# Tuning a nanobody against a YgiT family protein

The target is a putative zinc finger/helix-turn-helix protein of the YgiT family, from Burkholderiales. The site spans a helix, neighboring strands and cysteine-bearing loops.

Target sequence: MKCPVCGATELVRDTRNIPFSYKGRTTIVSDVTGEFCDACGESLLAPDDAARWMKEIHDFKRGVDATLARAGNRPTK

Starting nanobody: DVQLQESGGGLVQAGGSLRLSCAASGSDSFFLNQGWWRQAPGKEREFVARILGYGDTKLADSVKGRFTISIDSAENTLALQMNRLKPEDTAVYYCFASISERYWGQGTQVTVSS

Modelled complex:
């Protein structure tokens, strides 16, 4: 299938480790299967991998927010 | 169920600037790709810009140096800053987001007068 964004090349079915950044912190979601465009970076995940991606990113964001809230909420006694 | 809503379109004179925004409802968790496409009257829809979850960006050659794509982490909104606008930038601008499927907004009109 041609890349729907750029049309320059066909999507490649592969399994990759994909990084994600939030508020200066980075995580990597491992072993994500999908179709990828090596020309423009477009990607579509298989349904089960998309579900896992969303859960892991949600958990990552919540963890980052909790850490920043604790750092900012340290009263001196 | 994801819904995307664009804002910030309008009429501007050539050389001017606009900032488009796109808000996603239904999920805080994010898409592998987010970006903008546009469609001028009588033409096929064309790619404008996209940003990946780790911040990598790509812009179409026709807008490089003039447009900037970003995600506002505080508002969790996708933005497109459009500077030095030209009449040929006149189009309906659609935001998109994808993960296992592609989601599209309704579109916002940008009109650049000479």
């Amino acid at each position: 299938m041609k890349c729907p964004v750029c049309g320059a090349t066909e999507l490649v079915r592969d399994t990759r480790n994909i990084p994600f950044s939030y508020k200066g912190r980075t995580t990597i979601v491992s072993d994500v299967t999908g179709e990828f465009c090596d020309a423009c970076g477009e990607s579509l995940l298989a349904p089960d991998d998309a579900a896992r991606w969303m859960k892991e990113i949600h958990d990552f964001k919540r963890g980052v927010d909790a850490t920043l809230a604790r750092a900012g909420n340290r009263p001196t006694k | 169920d994801v819904q995307l809503q664009e804002s910030g379109g309008g009429l501007v004179q050539a050389g001017g600037s606009l900032r488009l925004s796109c808000a996603a409802s239904g999920s805080d968790s994010f898409f592998l790709n987010q970006g903008w496409w546009r469609q001028a009257p009588g033409k096929e829809r064309e790619f404008v810009a996209r940003i990946l979850g780790y911040g990598d960006t790509k812009l179409a050659d026709s807008v490089k140096g003039r447009f900037t794509i970003s995600i506002d982490s505080a508002e969790n909104t996708l933005a497109l800053q459009m500077n030095r606008l030209k009449p040929e930038d006149t189009a309906v601008y659609y935001c998109f987001a994808s993960i296992s499927e592609r989601y599209w907004g309704q579109g916002t009109q940008v009109t650049v007068s000479s």

All structures and outcomes here are computed, with each verdict resting on a predicted interface's score rather than an experiment. Each mutant is compared with the baseline, the best design so far. Numbering is sequential along each chain, without an antibody scheme, and residues are the binder's unless attributed to the target.

## G53S

Q: What happens when Gly53 in CDR2 gains a small side chain?

A: G53S is expected to be a stronger binder and becomes the baseline. Ser53 keeps the backbone hydrogen bond with target Ser21, adds one to the backbone of target Pro19, and rests against target Phe20 and Trp53. Serine probably fills a small gap while satisfying a polar group.

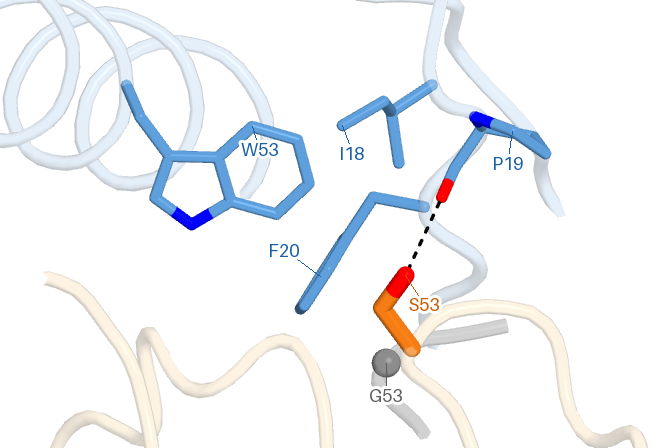
G53S beside target Pro19, Phe20 and Trp53, with the old side chain gray, the new one orange and target residues blue. Each close-up shows one of several predicted models, with close polar atoms joined by dashes; a bond that most other predictions lack is treated as absent in the text.

## F30H+F96P

Q: How do histidine in CDR1 and proline in CDR3 compare with two phenylalanines?

A: F30H+F96P is inferior by the score. His30 retains the helix contacts and adds a hydrogen bond to target Lys61, while Pro96 loses a faint contact with target Val5. Reduced hydrophobicity or a constrained backbone could be responsible.

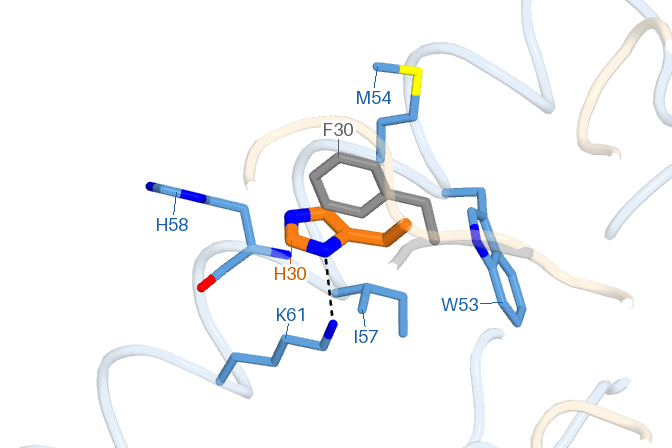
F30H with target Met54, Ile57, His58 and Lys61.

## S29D+L52R

Q: What do new charges in CDR1 and CDR2 do?

A: S29D+L52R is expected to be a weaker binder. Asp29 replaces a backbone hydrogen bond to target Lys61 with a salt bridge, and Arg52 still meets target Gly41. Asn33 also trades a hydrogen bond with target Glu42 for one with target Ser43. No single cause stands out.

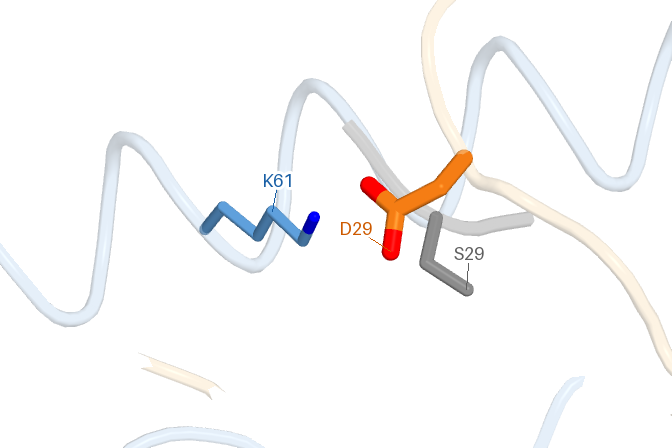
S29D beside target Lys61.

## S53Y

Q: How does tyrosine compare with serine at position 53?

A: By the score, S53Y is inferior. Serine sits against target Phe20 and Trp53, whereas the mutant cannot be placed reliably. The space probably admits a little more than glycine, but not a ring.

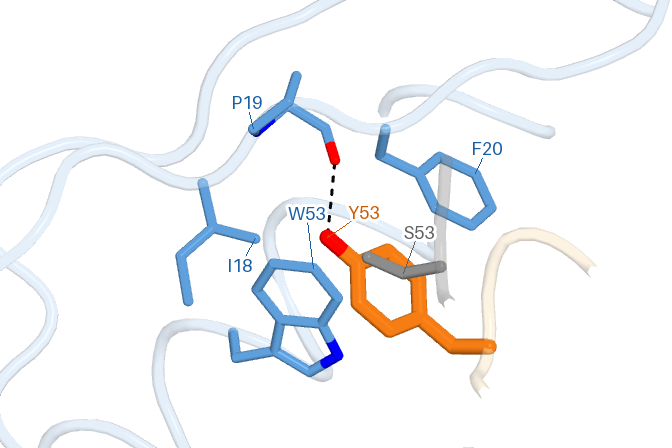
S53Y with target Pro19, Phe20 and Trp53.

## L52R+Y54S

Q: What if CDR2 takes both arginine and serine?

A: A weaker binder is expected from L52R+Y54S. Arg52 loses leucine's steady contact with target Gly41, while Ser54 still touches target Pro19. Both mutants containing L52R fall behind, but neither isolates it.

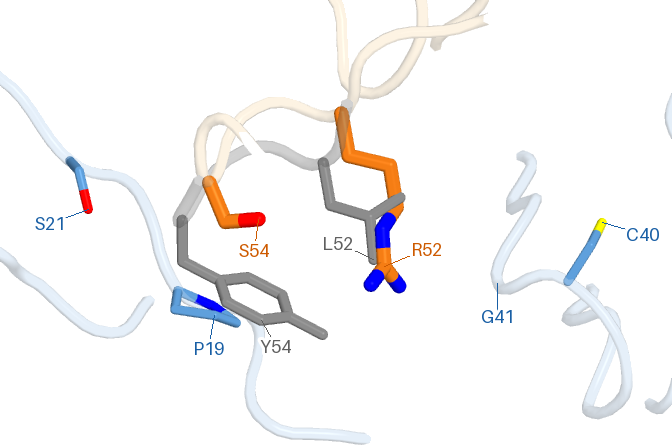
L52R+Y54S near target Pro19, Ser21, Cys40 and Gly41.

## S29Q+S100L

Q: What follows from enlarging serines in CDR1 and CDR3?

A: S29Q+S100L is far inferior by the score. In the baseline, Ser29's backbone bonds to target Lys61, and Ser100 grazes target Leu44, Leu45 and Ala50. The mutant has no dependable modelled placement, leaving the cause unclear.

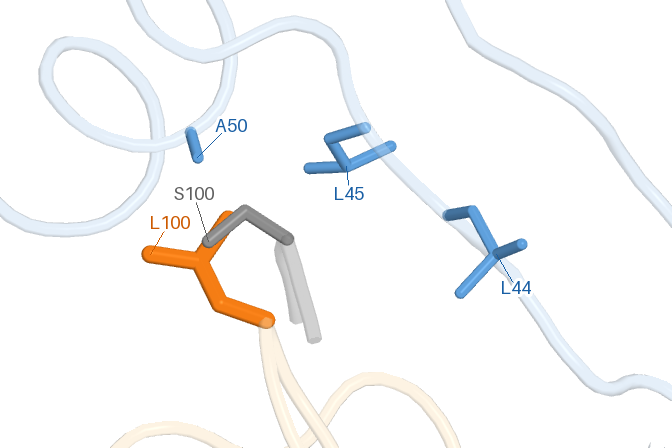
S100L beside target Leu44, Leu45 and Ala50.

## F30Y+L52F

Q: How do an added hydroxyl at position 30 and a ring at 52 fare?

A: F30Y+L52F is expected to bind more weakly. Tyr30 keeps the helix contacts and hydrogen-bonds to target His58, while Phe52 stays against target Gly41. Losses elsewhere may outweigh the gain: Asn33's bond to target Glu42 and Arg102's contact with target Val5.

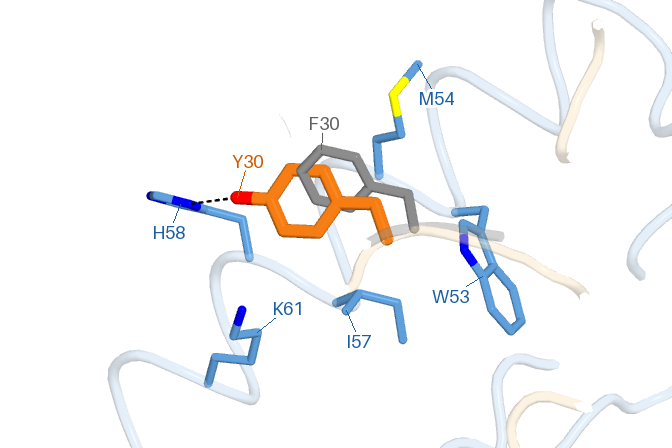
F30Y with target Met54, Ile57, His58 and Lys61.

## L32V

Q: What does shortening Leu32 in CDR1 do?

A: L32V is about level by the score, so the baseline keeps leucine. Valine no longer reaches target Ile18 but still meets target Ser43, Leu45 and Trp53, suggesting that the extra reach is dispensable.

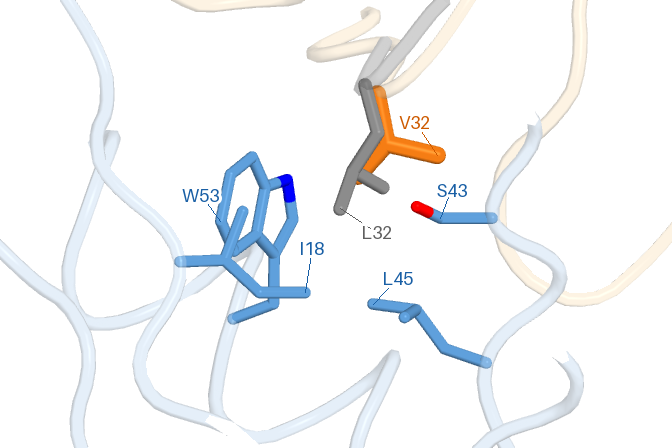
L32V among target Ile18, Ser43, Leu45 and Trp53.

## I99M+R102Y

Q: What happens with methionine and tyrosine in CDR3?

A: I99M+R102Y is expected to be a much weaker binder. Ile99 ordinarily pairs backbones with target Leu45 and leans on the helix, while Arg102 forms a salt bridge with target Glu42. The mutant's arrangement is too uncertain to show which substitution matters.

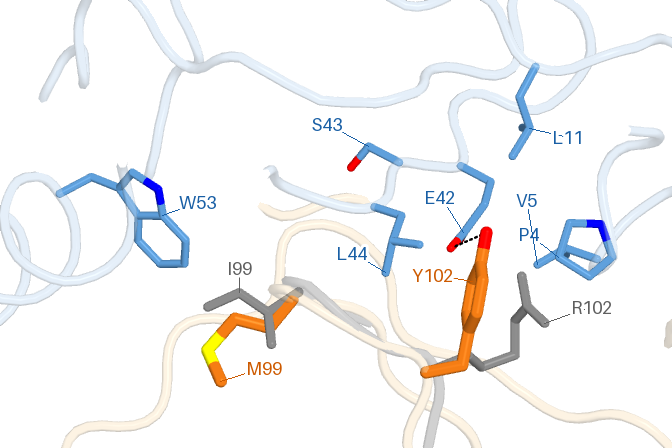
I99M+R102Y near target Val5, Glu42, Leu44 and Trp53.

## K58D+I99Y

Q: How does a CDR2 charge reversal combine with a ring at position 99?

A: K58D+I99Y comes out inferior by the score. Asp58 loses lysine's hydrogen bond to the backbone of target Ala39, which a carboxylate cannot donate. Tyr99 preserves the backbone pairing but leaves target Trp53. Either loss could contribute.

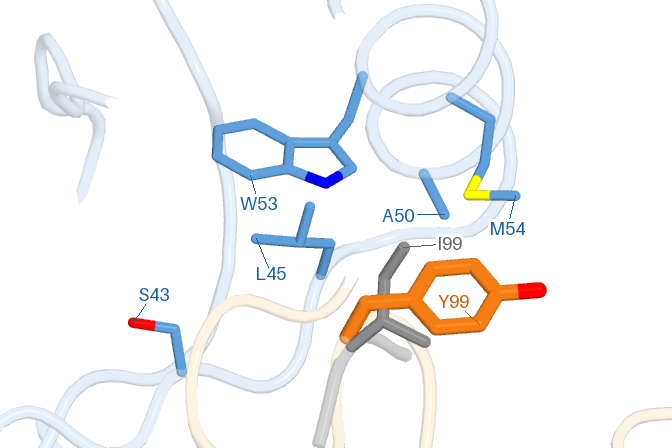
I99Y with target Leu45, Ala50, Trp53 and Met54.

## Y54I

Q: What if isoleucine replaces Tyr54?

A: Y54I is expected to be a weaker binder. Tyrosine lies against target Pro19, but with isoleucine no convincing complex emerges. Branching near the backbone may suit this part of CDR2 poorly.

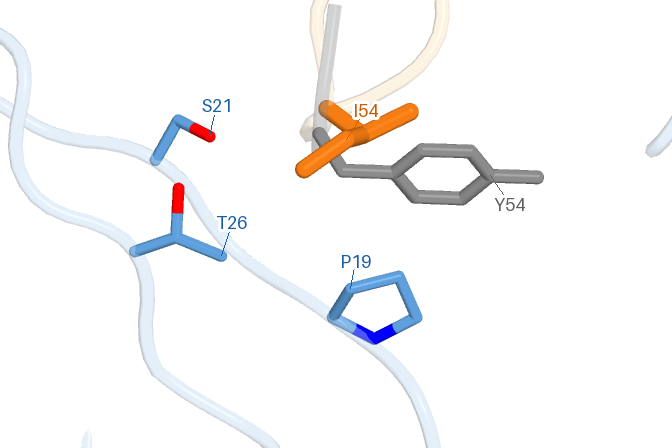
Y54I near target Pro19, Ser21 and Thr26.

## R102P

Q: What comes of exchanging Arg102 for proline?

A: R102P is far superior by the score and becomes the baseline. The salt bridge with target Glu42 disappears, but proline nestles against target Pro4, Val5 and Leu44, and Ser100 gains a hydrogen bond to the backbone of target Leu45. A compact nonpolar ring probably suits this hydrophobic patch and may stiffen CDR3.

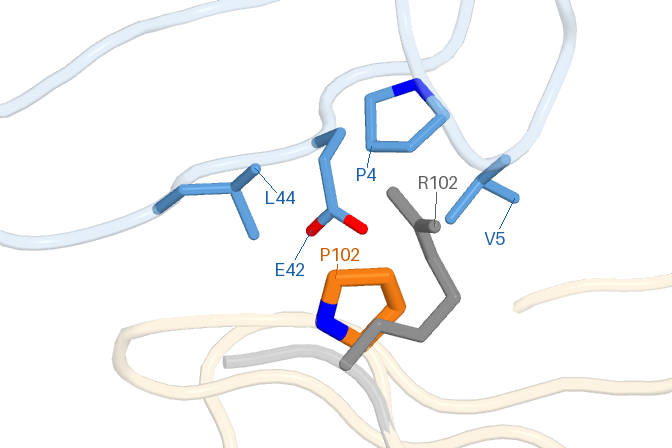
R102P with target Pro4, Val5, Glu42 and Leu44.

## D28W+S100I

Q: How do hydrophobic residues fare at positions 28 and 100?

A: D28W+S100I is expected to be a stronger binder, and both substitutions carry forward. Trp28 lies against target Met54, which aspartate only brushes. Ile100 trades the bond to target Leu45 for contact with target Ala50, and Ser29 gains a hydrogen bond to target Lys61. Covering more nonpolar helix surface plausibly helps, though the credit belongs to the pair.

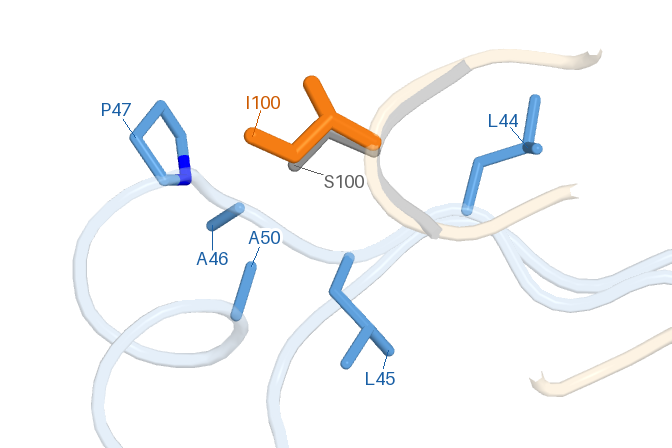
S100I beside target Leu45, Pro47 and Ala50.

## Y54D+F96Y

Q: What do aspartate in CDR2 and tyrosine in CDR3 do together?

A: Superior by the score, Y54D+F96Y becomes the baseline. Asp54 stays against target Pro19 and adds a backbone hydrogen bond to target Ser21. Tyr96, like phenylalanine, meets target Val5. The new bond may help, but neither substitution is tested alone.

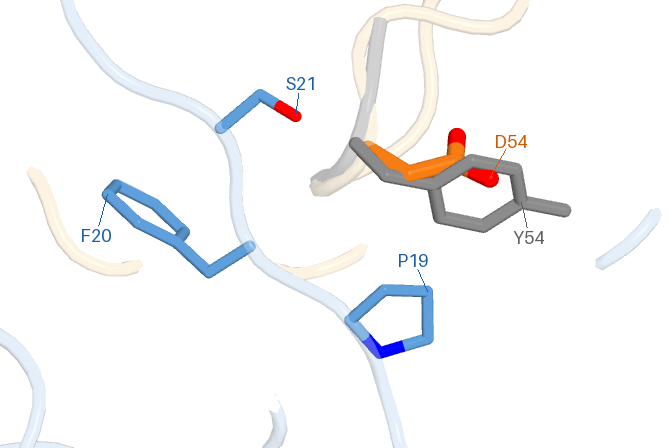
Y54D with target Pro19, Phe20 and Ser21.

## S98R

Q: What if Ser98 in CDR3 becomes arginine?

A: A much weaker binder is expected from S98R. Serine hydrogen-bonds to target Glu42, whereas the mutant finds no reliable position. Despite its complementary charge, arginine is probably too large here.

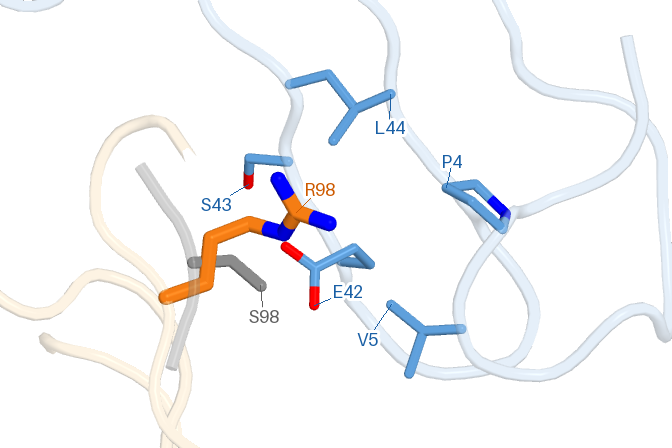
S98R near target Val5, Glu42, Ser43 and Leu44.

## F30D+I99L

Q: How does aspartate at position 30 pair with leucine at 99?

A: By the score, F30D+I99L is far inferior. Leu99 keeps isoleucine's contacts and adds others, but Asp30 loses target Ile57 and His58, and Trp28 leaves target Met54. Reduced helix coverage is a plausible cause.

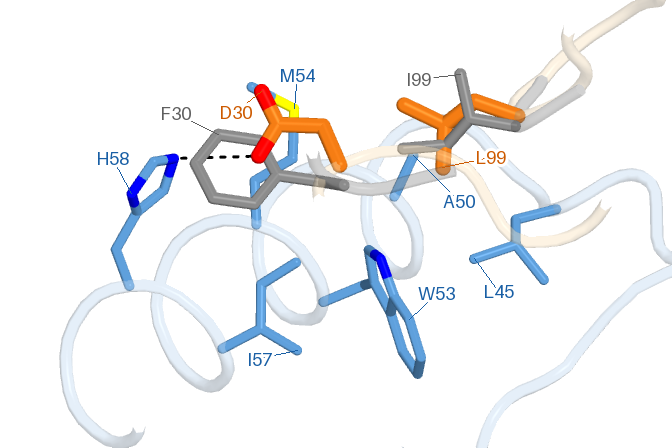
F30D+I99L with target Leu45, Trp53, Met54, Ile57 and His58.

## R50K

Q: How does lysine compare with Arg50 in CDR2?

A: R50K is expected to be a much weaker binder. Lysine keeps the hydrogen bond to the backbone of target Cys40 and adds a salt bridge with target Glu42. However, Trp28 loses target Met54, and Phe30 loses target Ile57 and His58. The local change may shift CDR1 away from the helix.

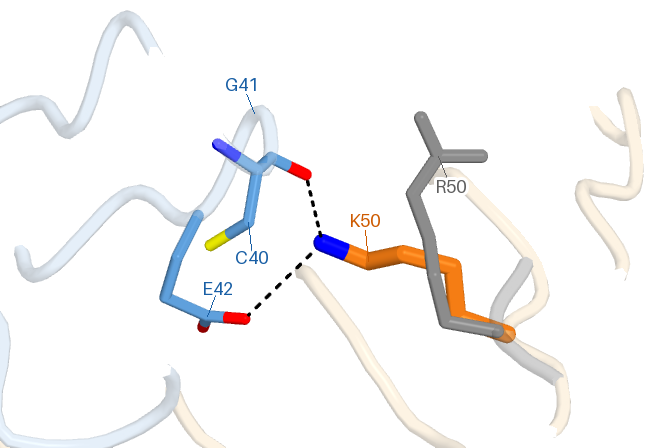
R50K beside target Cys40, Gly41 and Glu42.

## F30K

Q: What happens with lysine in place of Phe30?

A: F30K is far inferior by the score. Phenylalanine covers target Met54, Ile57 and His58, while the mutant yields no trustworthy arrangement. A flexible, charged chain probably cannot replace that broad nonpolar face.

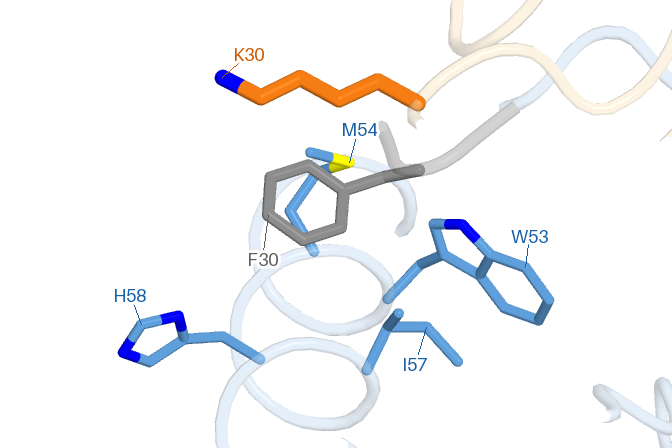
F30K with target Trp53, Met54, Ile57 and His58.

## L32F+I99L

Q: What do phenylalanine at position 32 and leucine at 99 produce?

A: L32F+I99L is expected to bind much more weakly. Phe32 loses target Ser43, Leu99 retains the backbone pairing, and Trp28 slips off target Met54. Altered shapes may disturb the fit, but the two substitutions cannot be separated.

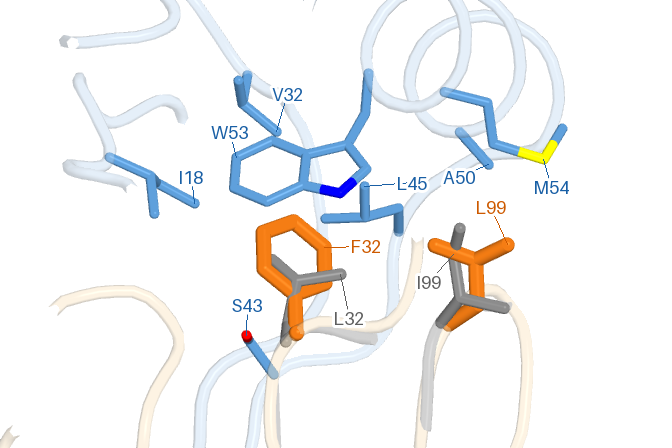
L32F+I99L among target Ile18, Ser43, Leu45, Ala50 and Trp53.

## What this target wants

The best design carries D28W+G53S+Y54D+F96Y+S100I+R102P and is expected to be a much stronger binder than the start, with a confidently predicted interface.

Final sequence: DVQLQESGGGLVQAGGSLRLSCAASGSWSFFLNQGWWRQAPGKEREFVARILSDGDTKLADSVKGRFTISIDSAENTLALQMNRLKPEDTAVYYCYASIIEPYWGQGTQVTVSS

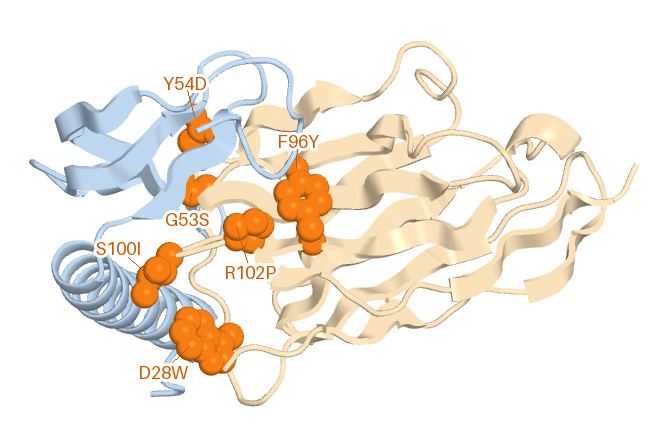
The whole final complex, with the target pale blue, the binder pale orange and side chains that differ from the start as orange spheres.

The predictions favor nonpolar coverage of the target's helix: phenylalanine at position 30, isoleucine at 99, and Trp28 together with Ile100. Position 32 accepts leucine or valine. Against target Pro4, Val5 and Leu44, they strongly favor proline over arginine at 102.

Along the target's strands, they favor small hydrogen-bonding serines at 53 and 98, with Arg50 reaching the nearby backbone of target Cys40. Asp54 and Tyr96 are supported as a pair.

They disfavor bulk at 53 or 98, charge at 30, isoleucine at 54 and lysine at 50. In these models, a new salt bridge is a poor trade when the surrounding packing is lost.